Researcher: The site on this Streptomyces Imm50 family immunity protein mixes hydrophobic side chains with charged ones, across strands and loops. How does a nanobody cover the greasy parts without burying a charge unpartnered?

The target: MSASDWHRTLDHLGELGDLYETLPPLNLCDPFYVHFDEREESVTVGFTTTVEPSAPPPGWLENAVNTVEFYLLFSGVAEARVFGWGPAQAQHAGLAVKDGRVLATLGNPGTGVEFRARSVHVSKTRVYKAAVSP

The starting nanobody: QVQLVESGGGLVQPGGSLRLSCAASGFGFTTRIMGWYRQAPGKQRELVARFVRGGITNYADSVKGRFTISGDNAKNTVYLQMNSLKPEDTAVYYCNAIVKGLYLFSRLYQYWGQGTQVTVSS

Predicted complex (target, then binder):
Amino acid sequence: MSASDWHRTLDHLGELGDLYETLPPLNLCDPFYVHFDEREESVTVGFTTTVEPSAPPPGWLENAVNTVEFYLLFSGVAEARVFGWGPAQAQHAGLAVKDGRVLATLGNPGTGVEFRARSVHVSKTRVYKAAVSP
Amino acid sequence: QVQLVESGGGLVQPGGSLRLSCAASGFGFTTRIMGWYRQAPGKQRELVARFVRGGITNYADSVKGRFTISGDNAKNTVYLQMNSLKPEDTAVYYCNAIVKGLYLFSRLYQYWGQGTQVTVSS
């Protein structure tokens, strides 16, 4: 499954569907957060994208809003693997359906996260300006 | 660390043209947006134009049709071609970049250049 087809894996889009007529390809979205919860059998991955919404909120350009943040909640997670630690030279984010499960892959061959889930949906979305670097 | 270096400002007569450029230098990052803002004396800094990853451009209404932004994401460089310049375009022009570091799970940050003066007067 390509980065442009990842919407087909989602149970629902939540508020992200209000911003985008067509979701940005996942490889134009940057992970910034991951939380593994073994007790709930869940993984939450936070993404940011700078792809402009097709239906931006009022004031998007005037207020220099530049970032859409959304979270994917994966449920029924199994086979979670974290490998490598440190900077990643190239970054990939992908979702595919394989054997009736969602396969999530984030990172590159040397540093990354992989897991399988029964389902995934967008759990929260917000917009803001990226923080000024100190 | 990321540094933004602007060039191309100067004094020009109304109706003239200038081309600004900005290069983001350093290592350990990739750009997501590069763009230009401007600030006239006594006014707030305002967006002029953005070059977004994926080739998308955005312009303030006041410059549409006169200014063109272009960029080379592989070189982390953005250009602003300013045509048909008017006295109200007089301002300090600042380069802005939104960047992602090399760590897989990292937030985006923005950086500002020091600015380049554009003066349009007869």

Modeller: Every structure here, and every gain, loss or tie, is computed rather than measured. Numbering runs sequentially along each chain. Substitutions are always in the nanobody, and each mutant is compared with the baseline, the best design so far.

Researcher: Is Y103L/R107F neutral for predicted binding?

Modeller: No, it's predicted to be very detrimental. In CDR3, Y103 rests on target G86 and P87, while R107 lies against target F32 and forms a salt bridge with E69. The mutant has no reliable pose, so the cause is unclear.

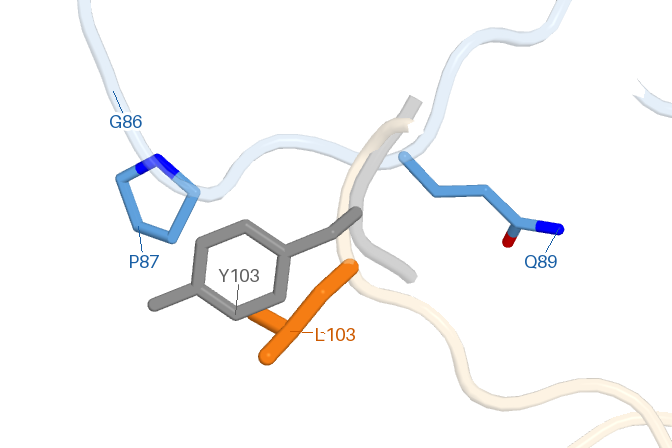
Y103L near target G86, P87 and Q89, with the old side chain gray, the new orange and the target blue. Throughout, dashed lines are the polar contacts of just the one model drawn; some don't hold up in repeat predictions, and the text doesn't count them.

Researcher: If we make R32Y/L104I, do we lose predicted affinity?

Modeller: Yes, it falls steeply. R32 in CDR1 pairs with target D30, and L104 in CDR3 nestles among target P31, Q91, L106 and G107. Losing the charge or moving the side chain's branch could hurt, but the mutant's placement is too uncertain to tell.

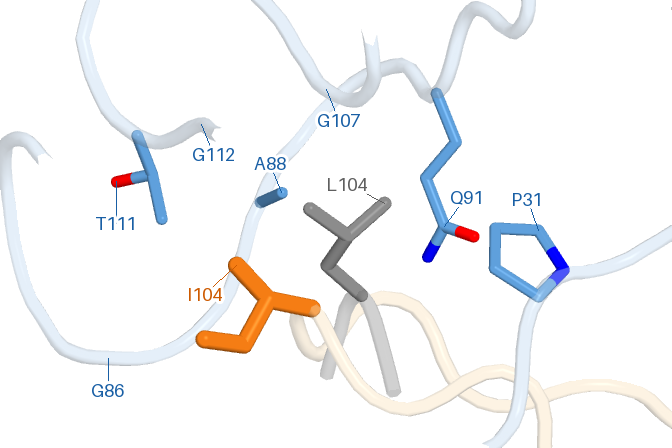
L104I, overlaid on the earlier pose, near target P31, Q91 and G107.

Researcher: Any binding penalty from I56F/L102V?

Modeller: None; it's a predicted bonus, and becomes the baseline. In CDR2, I56 only grazes target V51, whereas the larger F56 packs against target E52. V102 keeps leucine's contact with target P87 and its hydrogen bonds to A88 and Q91, which use the backbone. The added packing may help, though neither substitution is isolated.

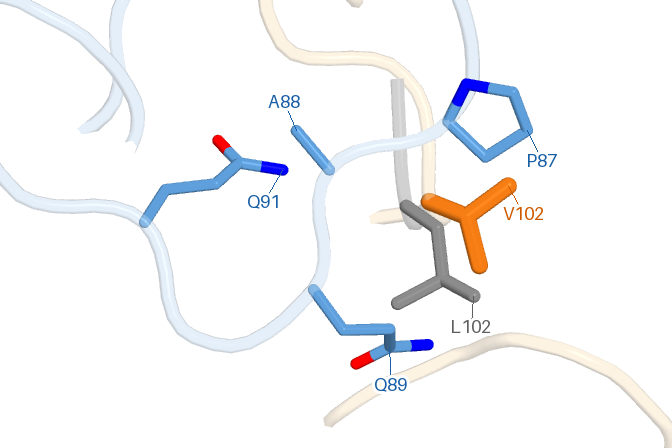
L102V beside target P87, A88 and Q91.

Researcher: Up, down, or flat: binding after R50I/V52Y?

Modeller: Down, in the prediction. In CDR2, R50 donates a hydrogen bond to the backbone of target V65, which isoleucine's side chain cannot do. V52 sits against target T50, while tyrosine merely brushes it, suggesting a poorer fit.

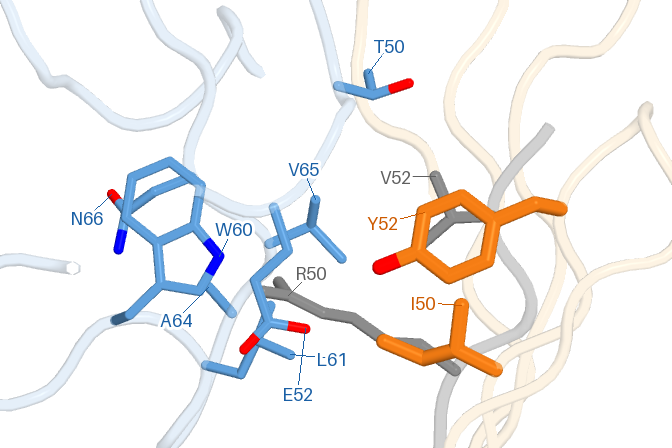
R50I/V52Y near target T50, E52, L61 and V65.

Researcher: Is Y103L/F105L a neutral change?

Modeller: No, it's predicted to be detrimental. L103 still covers target G86 and P87. F105, however, spans target P31, F32, Y33, V34, L106 and V113, and leucine reaches only P31, F32 and V34. That hydrophobic patch probably favors the broader ring.

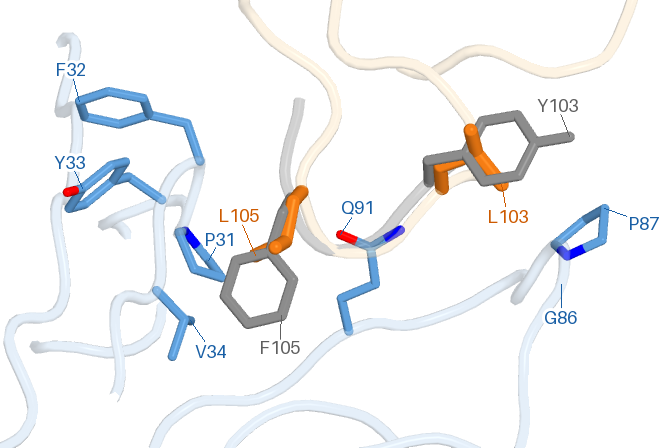
Y103L/F105L with target P31, F32, Y33, V34, G86 and P87.

Researcher: Does R32G/F56Y cost us affinity?

Modeller: Yes, predicted affinity falls. Glycine gives up the salt bridge to target D30 and the packing on T50. Y56, despite adding only a hydroxyl, loses its hold on target E52. Either could be responsible.

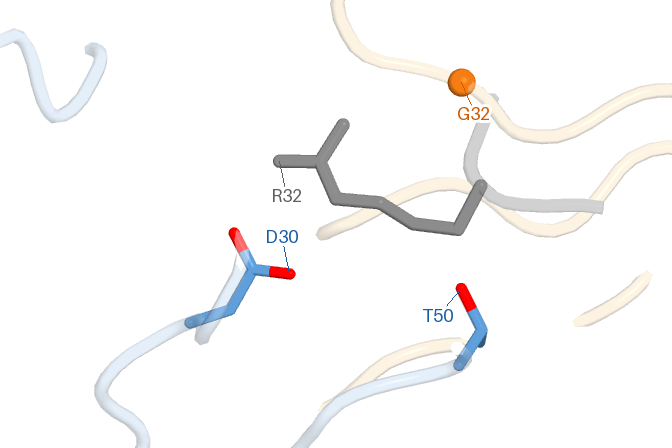
R32G beside target D30 and T50.

Researcher: Any penalty from Y103K/Y111K?

Modeller: None; binding is predicted to improve, so we carry both forward. K103 leaves target G86 and P87, and K111, at the end of CDR3, still touches target S133 but loses tyrosine's hydrogen bond. Those changes don't explain a gain. It may arise nearby, where nanobody S106 gains a backbone hydrogen bond with target P31, and nanobody L108 meets target D30.

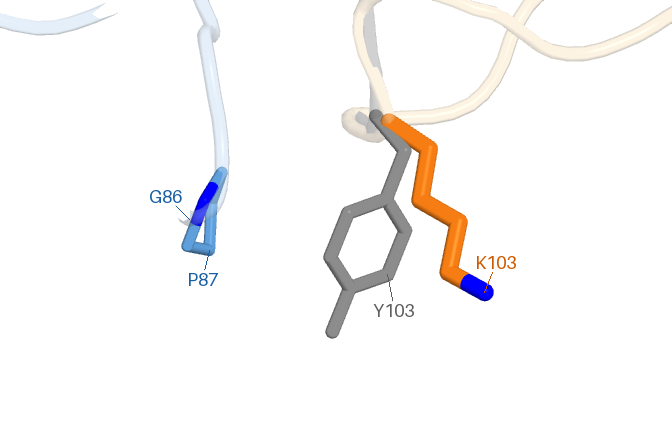
Y103K near target G86 and P87.

Researcher: Up, down, or flat after R32N/Y109E?

Modeller: Far down, as modelled. N32 keeps a hydrogen bond to target D30, and E109 in CDR3 adds one to target S133. These may be poor compensation for losing a salt bridge and an aromatic ring. The pair also makes the nanobody more negative, facing a site with several acidic residues.

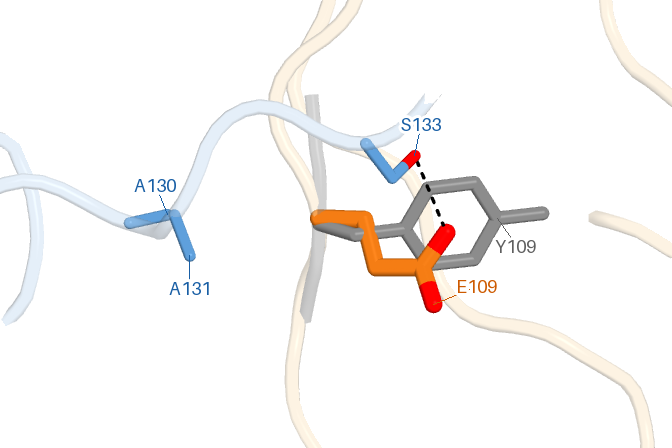
Y109E near target A130, A131 and S133.

Researcher: Is I98V/R107Y neutral?

Modeller: Yes, about neutral in the prediction, and the baseline stays. The shorter V98 in CDR3 loosens contact with target N66 and A130. Y107 stays on target F32, losing the salt bridge to E69 and a hydrogen bond to Y128. It also removes a positive charge near target R126, which may offset those losses.

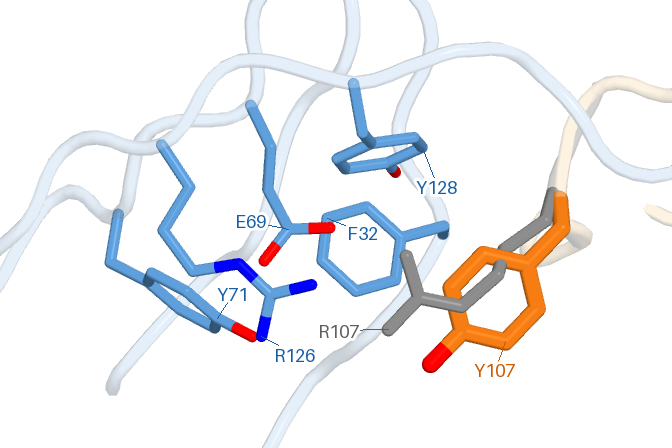
R107Y among target F32, E69, R126 and Y128.

Researcher: If we make F56K/N58I, do we lose affinity?

Modeller: Yes, a loss is predicted. Lysine might seem suited to target E52, but K56 forms no lasting contact where phenylalanine packs. I58, also in CDR2, touches target E52 instead of L61, bringing a nonpolar group beside an acidic residue.

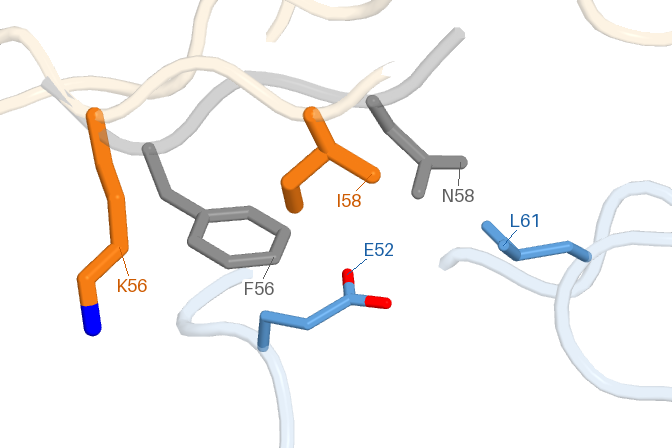
F56K/N58I near target E52 and L61.

Researcher: Any binding penalty from F29W/I98Y?

Modeller: Yes, a heavy predicted penalty. In CDR1, F29 skims target Q89, whereas W29 reaches P134. Y98 leaves target A130, packs on T50 and hydrogen bonds to N66. But the pose shifts, and nanobody R50 loses a salt bridge to target E52. The extra bulk may disturb the overall fit.

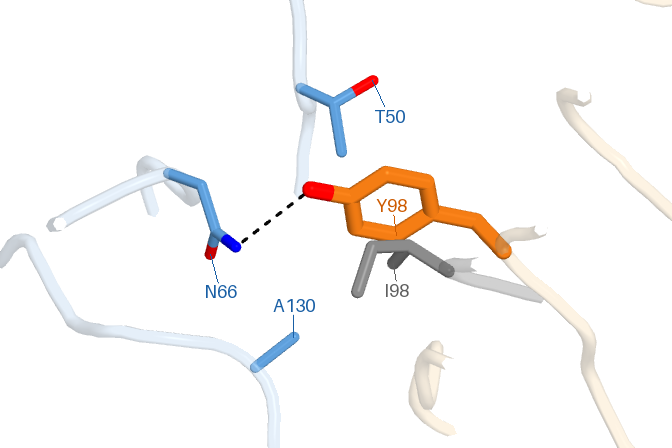
I98Y near target T50, N66 and A130.

Researcher: Which way does binding go after N58W/Q110W?

Modeller: Sharply down, the prediction says. W58 retains contact with target L61. In CDR3, Q110 hydrogen bonds to the backbone of target A130 and pairs backbone to backbone with A131 and S133. W110 only leans on target A130 and A131, so losing that network is a plausible cause.

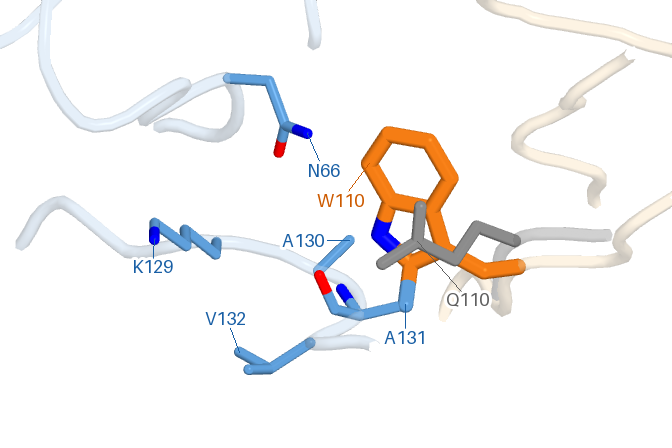
Q110W beside target A130, A131 and V132.

Researcher: Is I98H/Y109H neutral for binding?

Modeller: No, it's predicted to be strongly detrimental. I98 contacts target N66 and A130, and Y109 contacts target S133. Histidine is more polar than either, but with no trustworthy pose, contacts can't explain the drop.

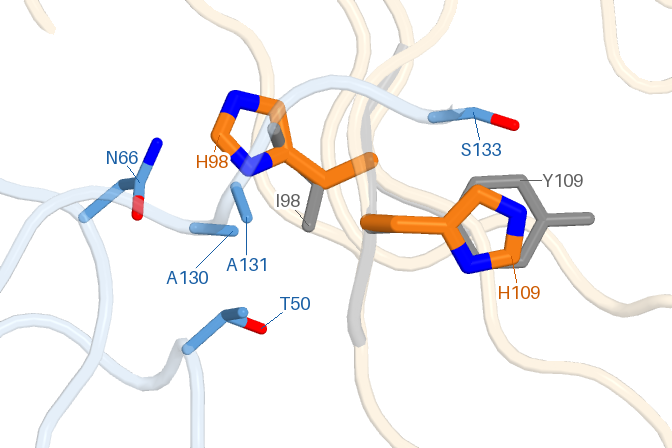
I98H/Y109H, overlaid on the earlier pose, near target N66, A130 and S133.

Researcher: Do we lose affinity with I33A/R53H?

Modeller: No, we're predicted to gain it, making this the baseline. A33 in CDR1 keeps contact with target T50 but releases N66. H53 in CDR2 still lies on target L28, without arginine's hydrogen bond to its backbone. Nanobody R50 swaps its bond to target V65 for bonds to the backbones of T50 and N66, and nanobody R32 gains one to target T50. Smaller side chains may let these neighbors settle in.

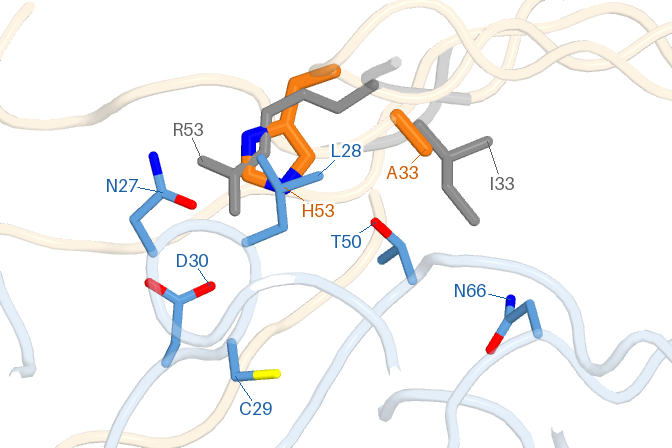
I33A/R53H near target L28, T50 and N66.

Researcher: Any penalty from A33L/L104H?

Modeller: Yes, a large one is predicted. L33 still touches target T50, but nanobody R50 reverts to its earlier bonding. H104 abandons leucine's seat on target P31, Q91 and G107, only skimming the loop from G86 to Q89. Both crowding and lost hydrophobic packing could contribute.

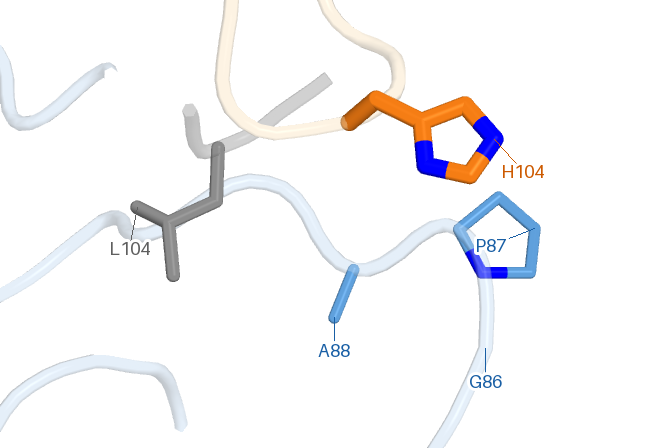
L104H near target G86, P87 and A88, with the old binder overlaid on the new pose.

Researcher: Which design comes out best overall?

Modeller: The one carrying I33A/R53H/I56F/L102V/Y103K/Y111K. It has a confidently modelled interface and is predicted to bind far better than the start.

Its sequence: QVQLVESGGGLVQPGGSLRLSCAASGFGFTTRAMGWYRQAPGKQRELVARFVHGGFTNYADSVKGRFTISGDNAKNTVYLQMNSLKPEDTAVYYCNAIVKGVKLFSRLYQKWGQGTQVTVSS

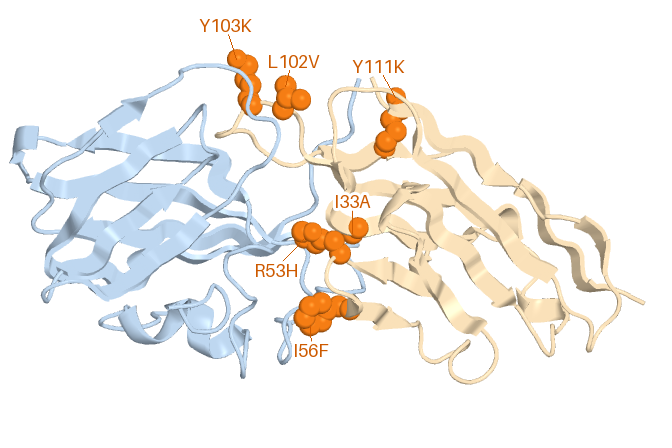
The final complex, with the target pale blue, the nanobody pale orange and the changed side chains as orange spheres.

Researcher: So what does this target want from a binder?

Modeller: Substitutions come in pairs, so individual preferences are inferences. The predictions favor hydrophobic anchors in CDR3: phenylalanine at 105 over target P31 to V34, with leucine beside it at 104. They favor arginine at 32 for target D30, arginine at 50 for target E52 and nearby backbone, and glutamine at 110 along the target's tail. Compact side chains suit 33, 52 and 98, and phenylalanine suits 56. Positions 103 and 111 accept lysine, and the salt bridge at 107 appears dispensable.

They argue against shrinking 105, removing the charge at 32, or putting rings at 98 or 110. New hydrogen bonds alone don't ensure a predicted gain, since the surrounding contacts must survive too.